# Reading a nanobody interface on an OsmC family protein

How can a binder settle onto a surface crowded with charges that water already solvates well? That is the problem posed by this site on a membrane-anchored OsmC family protein from Alphaproteobacteria. Its strands display arginines and glutamates side by side, with histidine and a few nonpolar side chains nearby.

Target sequence: MQWRMTAQLSQGGELRLDLAGNGPDAGGATDAWTPVDFLAAAVAGCFVKSCQMVLQALGEAERHIEAHVELDKADAKPNRVGRARIRYMIDGLDADRAARIAKDAKRICTVTNTLNCEFELAI

Starting nanobody (VHH) sequence: EVQLVESGGGLVQPGGSLTLSCAASGFTSDIKDMAWYRQAPGKKRELVAFIIDDGLQSYMDSVKGRFTISRDNAKNSVYLQMNSLRAEDTAVYYCAAEDSSHTKLSWGQGTLVTVSS

Backbone model:
């Protein structure tokens, strides 16, 4: 079982969260979100904001940042998220620099440091 | 053995179109992620677009609205439809894929796209 969330952080700092497979919806309704979808949103939102903080600390320009988070249910008991996979696109950076920003973002992100599951930075 | 074979590169005029194809073989588990990267002369490789097995896709900003990534899971193939090509799109384009184990990307040999008058 898997939960998915997309986060987009604009250059102006606006954060948008979309349940994966749903388009943008006016009014920001979360009626379809399960509790674990909110957890996925916390991971995705924290990750993109942490990327921005890393860029800012390095004196880099703000950029459009996307993250696509997948949370996988653990195979073993107790019921929990066993793995979190984060795919990211940081506009205007080459792949090596984007990977370094993402690694540092994960290291400073309060949400990912709070969760006891495997984390994978992909793509 | 894992193989990724790109095709479809070539010389095209500005405003033209090309379709890149990549066929993957030799993966021992289902392919989860497929992507296109590019490397322009004198520059480092950059991620252009990716698509996962359920069709979720993302693009770098400079190609949004011009490029479309798609995949055919039955053929283990990924495509990049490139429209409204510009000189800055000139690069070697690389196909990349990662299976369900999520251990590392496998890479193709690259296919050259040249956009010139």
């Amino acid at each position: 079982m898997q939960w998915r969330m997309t986060a987009q952080l604009s250059q102006g700092g606006e954060l948008r969260l979309d349940l994966a497979g749903n388009g943008p919806d006016a009014g920001g309704a979360t009626d379809a979100w399960t509790p674990v979808d909110f957890l996925a949103a916390a991971v995705a939102g924290c990750f993109v904001k942490s990327c921005q903080m890393v860029l800012q600390a390095l004196g880099e320009a703000e950029r459009h940042i996307e993250a696509h988070v997948e949370l996988d249910k653990a195979d073993a008991k107790p019921n929990r998220v066993g793995r979190a996979r984060i795919r990211y696109m940081i506009d205007g950076l080459d792949a090596d620099r984007a990977a370094r920003i993402a690694k540092d973002a994960k290291r400073i992100c309060t949400v990912t440091n709070t969760l006891n599951c495997e984390f994978e930075l992909a793509i | 053995e894992v193989q990724l074979v790109e095709s479809g590169g070539g010389l095209v005029q500005p405003g033209g179109s090309l379709t890149l194809s990549c066929a993957a073989s030799g993966f021992t588990s289902d392919i989860k992620d497929m992507a296109w990267y590019r490397q322009a002369p004198g520059k480092k490789r950059e991620l252009v677009a990716f698509i996962i097995d359920d069709g979720l896709q993302s693009y770098m900003d400079s190609v949004k609205g011009r490029f479309t990534i798609s995949r055919d899971n039955a053929k283990n193939s990924v495509y990049l439809q490139m429209n409204s090509l510009r000189a800055e799109d000139t690069a070697v384009y690389y196909c990349a894929a990662e299976d369900s184990s999520h251990t590392k990307l496998s890479w193709g040999q690259g296919t050259l796209v040249t956009v010139s008058s």

All structures and binding effects described here come from computational prediction, not from experiments. Residues are numbered sequentially along each chain, without an antibody numbering scheme. Each candidate is made from, and compared with, the best design so far, called the incumbent.

## 1. I52W

What happens when tryptophan replaces I52 in the binder's CDR2?

Prediction: The candidate is expected to be a much weaker binder, and I52 stays. Isoleucine rests against target R87, whereas the tryptophan variant has no reliable placement on the target. The indole ring is probably too large for this space.

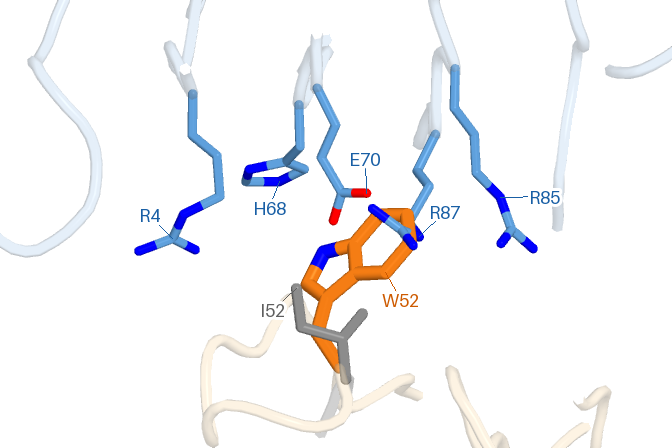
I52W is overlaid on the incumbent's pose, with the old side chain gray, the new one orange and target residues, including H68 and R87, blue. Throughout, dashed lines are the polar contacts of just the one model drawn; some don't hold up in repeat predictions, and the text doesn't count them.

## 2. L56T

How does the design fare with threonine in place of L56 in CDR2?

Prediction: L56T is computed to be highly favorable and gives the new incumbent. Both side chains lie against target H68, so the contacts do not explain the gain. A side chain with a polar group may suit these surroundings better than a purely hydrocarbon one.

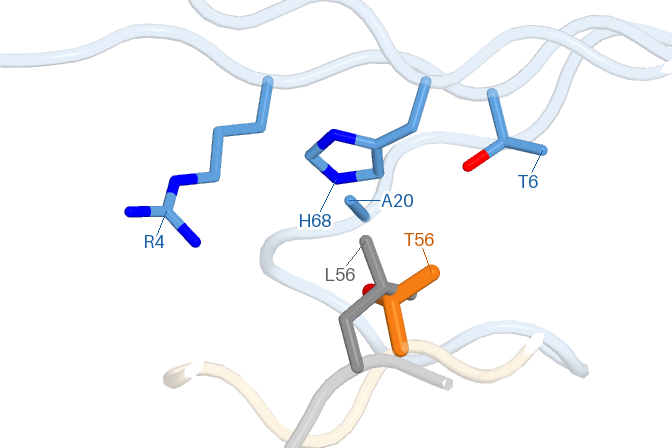
L56T is shown with target R4, T6, A20 and H68.

## 3. E98T

What follows from exchanging E98 in CDR3 for threonine?

Prediction: This candidate is superior by the score, and T98 is carried forward. The glutamate forms a salt bridge with target R85 but also sits near the negative target E120. Threonine only grazes R85, and binder H102 loses its hydrogen bond and packing with that arginine. Relief of repulsion from E120 plausibly outweighs these losses.

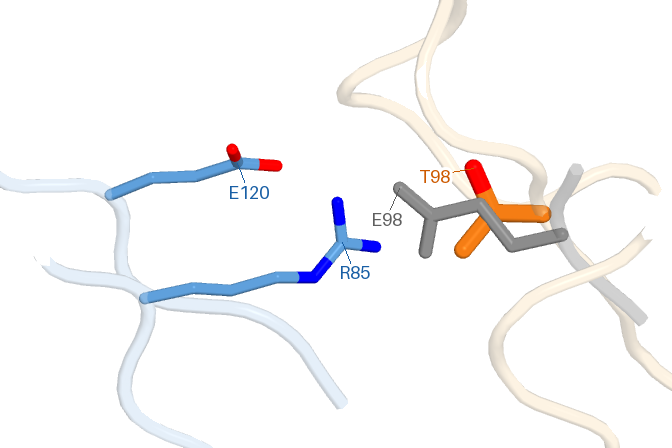
E98T appears beside target R85 and E120.

## 4. A35D

What is the effect of aspartate in place of A35 in CDR1?

Prediction: The substitution is computed to be very unfavorable and is dropped. Alanine makes only light contact with target I123, and with aspartate the complex cannot be modelled with confidence. A likely cause is the cost of burying a larger, charged group beside a nonpolar side chain.

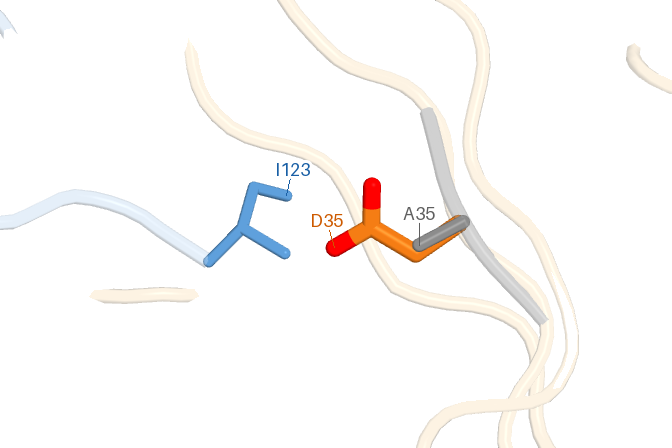
A35D is placed on the incumbent's pose near target I123.

## 5. D33L and T56Q

How do leucine at CDR1 position 33 and glutamine at CDR2 position 56 fare together?

Prediction: A far weaker binder is expected, so neither is kept. Binder D33 forms salt bridges with target R85 and R87 and nestles against R87 and I123, while binder T56 meets target H68. The variant has no dependable pose. Losing the aspartate's charge is a reasonable suspect, but this pair cannot separate the effects.

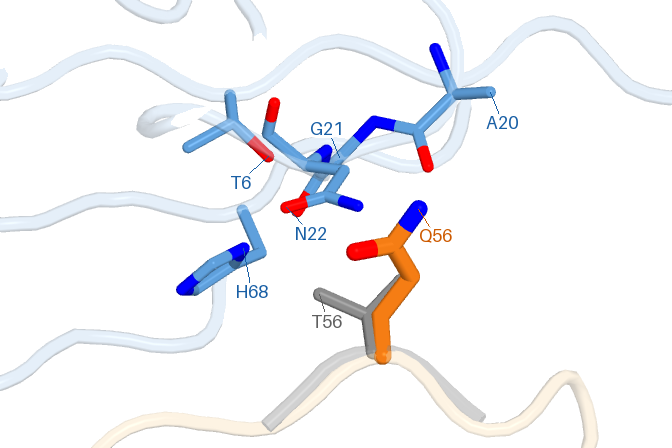
T56Q is overlaid on the incumbent's pose near target T6, A20 and H68.

## 6. D33L

What does D33L do on its own?

Prediction: It is far inferior by the score, and the incumbent stands. No convincing complex emerges. Leucine is roughly the size of aspartate but cannot pair with target R85 and R87, which suggests that these arginines need a negative partner when the binder covers them.

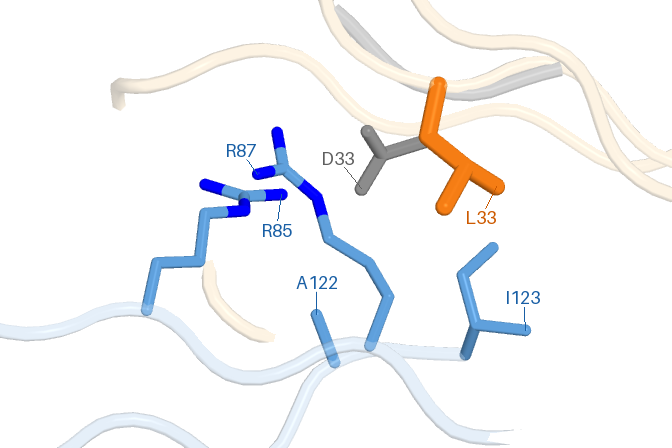
D33L is set on the incumbent's pose among target R85, R87 and I123.

## 7. I52Q

How does the binder respond to glutamine at position 52 of CDR2?

Prediction: I52Q is computed to be strongly unfavorable and is discarded. Isoleucine's contact with target R87 gives way to an uncertain pose. Glutamine is much smaller than tryptophan, so bulk is unlikely to be the only constraint. Arginine offers a hydrocarbon stem and a flat face, which may be better matched by a compact nonpolar neighbor than by an amide.

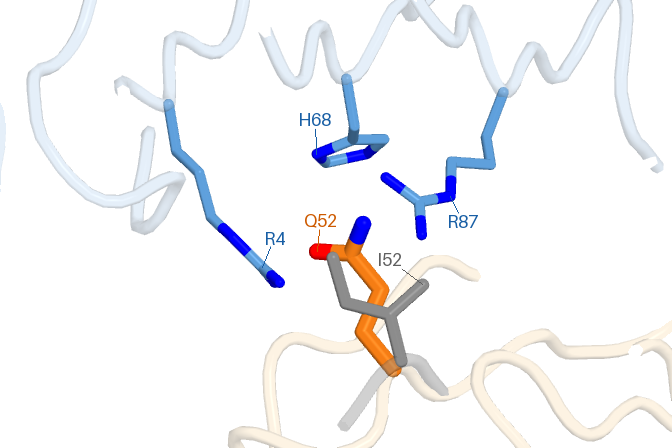
I52Q is drawn on the incumbent's pose with target R4, H68 and R87.

## 8. D33L and T103R

What results when D33L is combined with arginine at CDR3 position 103?

Prediction: The pair is expected to make a much weaker binder and is not adopted. In the incumbent, D33 pairs with target R85 and R87, and T103 leans on target E120. An arginine could in principle attract that glutamate, yet the variant cannot be placed reliably. Since D33L alone is enough for such a result, the effect of T103R remains unknown.

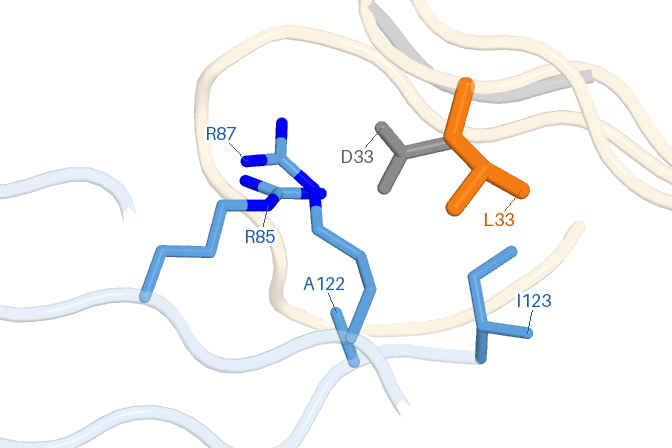
D33L is superimposed on the incumbent's pose beside target R85, R87, A122 and I123.

## 9. D53S

What happens when D53 in CDR2 becomes serine?

Prediction: The candidate is inferior by the score, so D53 remains. The aspartate forms a salt bridge with target R4 while lying near target E70, and serine holds no lasting contact. Here the attraction seems to be worth more than the repulsion costs, the reverse of the balance at binder position 98.

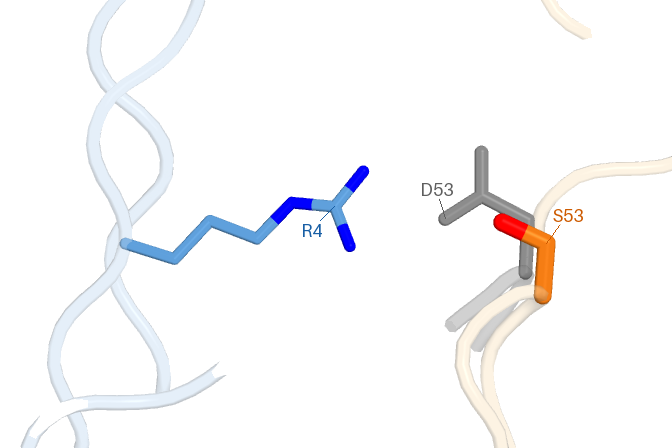
D53S is shown next to target R4.

## 10. T103D

How does aspartate compare with threonine at position 103 of CDR3?

Prediction: The two are about level by the score, and the incumbent keeps T103. Threonine sits against target E120, whereas aspartate hardly reaches it. Such loose contact may be why the added negative charge carries no clear penalty.

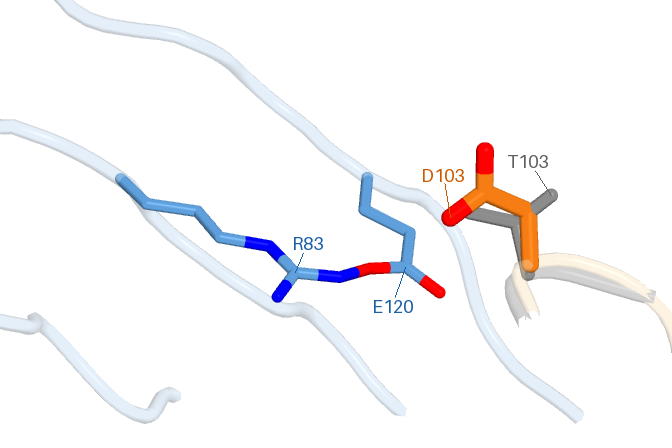
T103D appears with target R83 and E120.

## 11. I52Q and S100I

What comes of pairing I52Q with isoleucine at CDR3 position 100?

Prediction: This combination is computed to be very unfavorable, leaving the incumbent unchanged. Binder I52 normally presses on target R87, while binder S100 just brushes target R83 and R85. The variant yields no trustworthy pose. I52Q alone behaves the same way, so S100I cannot be judged.

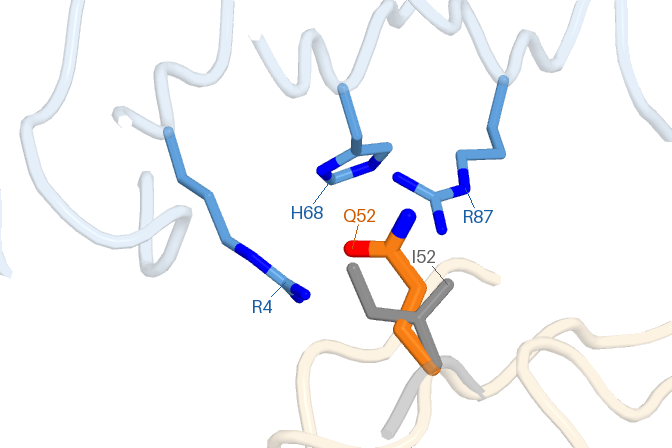
I52Q is laid over the incumbent's pose near target R4, H68 and R87.

## 12. I52L

What is the effect of swapping binder I52 for its isomer, leucine?

Prediction: Binding is expected to be about the same, and I52 is retained. Leucine preserves the packing against target R87. Binder D53 is no longer close to target E70, though without evident benefit. Alongside the tryptophan and glutamine results, this points to a preference for a medium-sized aliphatic side chain.

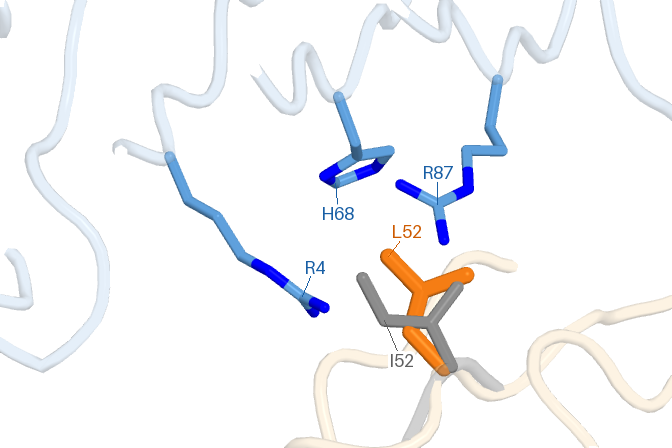
I52L is shown among target R4, H68 and R87.

## 13. F50R and H102Y

How does the design fare with arginine at CDR2 position 50 and tyrosine at CDR3 position 102?

Prediction: By the score it is far inferior, and both substitutions are dropped. Binder F50 lies across target H68, R87, M89 and I123, while binder H102 only skims target R85 and E120. The variant's placement is uncertain. Trading a central aromatic ring for a positive charge near R87 is the likelier cause, although neither change is tested alone.

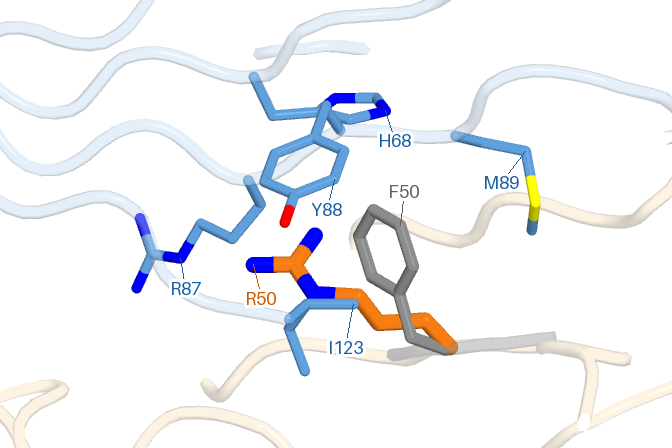
F50R is overlaid on the incumbent's pose with target H68, R87, M89 and I123.

## 14. K32A

What follows from shortening K32 in CDR1 to alanine?

Prediction: The result is expected to be a much weaker binder, so K32 stays. Lysine forms a salt bridge with target E70 despite the nearby positive charges of target R4 and R87. Alanine has no persistent contact. The bridge apparently outweighs the repulsion, and the lysine may also ease the approach of binder D53 to target E70.

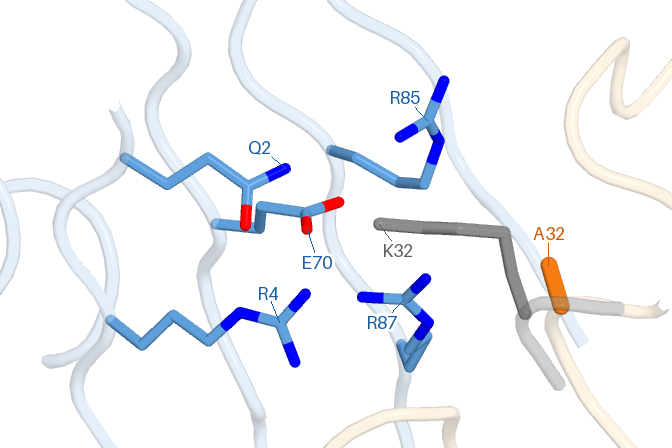
K32A appears with target R4, E70 and R87.

## 15. T56Y and D99S

What do tyrosine at CDR2 position 56 and serine at CDR3 position 99 do together?

Prediction: They are computed to be favorable, and this candidate becomes the incumbent. Tyrosine keeps the contact with target H68, extends to target T6 and forms a hydrogen bond with target E66. Contacts around H68 also shift: binder I52 now touches it and binder D54 hydrogen-bonds to it, while binder F50 no longer rests on it. Position 99 has only glancing contact with target R85 before and after. The contacts point toward tyrosine, but the gain can be assigned only to the pair.

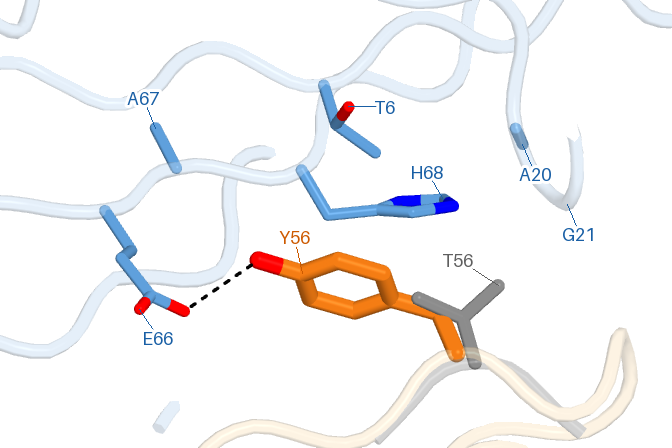
T56Y is shown with target T6, E66 and H68.

## 16. D33Y

How does tyrosine fare in place of D33 in CDR1?

Prediction: D33Y is far inferior by the score and is not kept. Aspartate's salt bridges to target R85 and R87 have no counterpart in the variant, which lacks a reliable pose. Tyrosine, like leucine, is uncharged, supporting the inference that charge matters here. Its bulk may add to the cost.

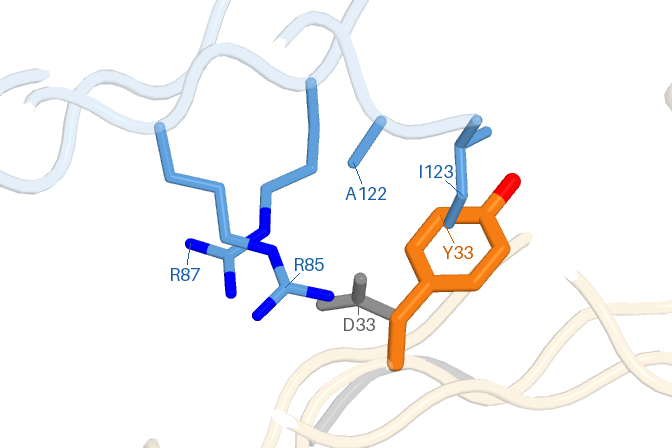
D33Y is placed on the incumbent's pose near target R85, R87 and I123.

## 17. Y56H

What happens when histidine replaces Y56 in CDR2?

Prediction: The substitution is computed to be roughly neutral, and Y56 remains. Histidine reproduces the packing against target T6 and H68 and the hydrogen bond to target E66. Either polar aromatic side chain appears able to fill this role.

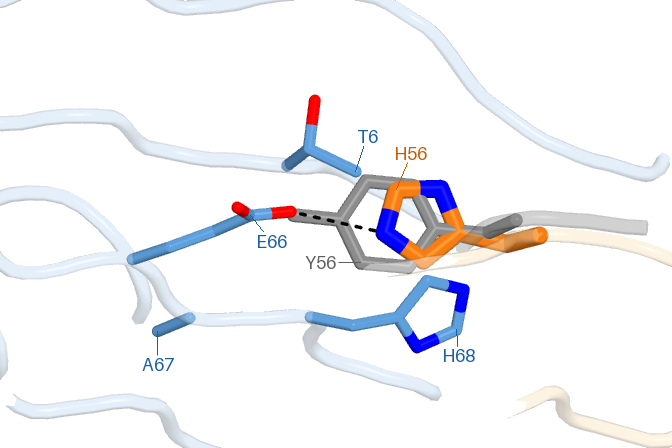
Y56H appears beside target T6, E66 and H68.

## What this target wants from a binder

The best design overall is candidate 15, which differs from the start by L56Y, E98T and D99S. It is expected to be a much stronger binder than the starting nanobody, and its interface is modelled with confidence.

Final sequence: EVQLVESGGGLVQPGGSLTLSCAASGFTSDIKDMAWYRQAPGKKRELVAFIIDDGYQSYMDSVKGRFTISRDNAKNSVYLQMNSLRAEDTAVYYCAATSSSHTKLSWGQGTLVTVSS

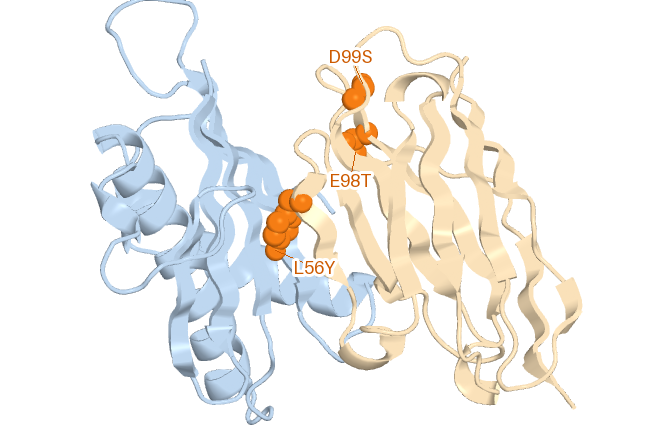
The whole final complex shows the target in pale blue and the binder in pale orange, with side chains that differ from the start as orange spheres.

The predictions favor charges matched to their local partners: binder D33 with target R85 and R87, binder K32 with target E70, and binder D53 with target R4. Beside these, they favor nonpolar packing, with isoleucine or leucine at binder position 52 against target R87, and probably binder F50 over target R87, M89 and I123.

At binder position 56, threonine is preferred to leucine, and tyrosine or histidine serves in the best-ranked designs, which also carry S99. At position 98, neutral threonine is preferred to glutamate and, in the final model, hydrogen-bonds to target R85.

The modelled interface also draws on framework positions that no candidate varies. Binder Y37 and R45 meet target A95, binder L47 covers target M89 and I123, binder D61 engages target H64 and D91, and binder K64 pairs with target E66.

The predictions argue against removing the binder's charges at positions 32, 33 and 53, placing a very bulky or polar side chain at 52, and introducing aspartate at 35 or, less certainly, arginine at 50.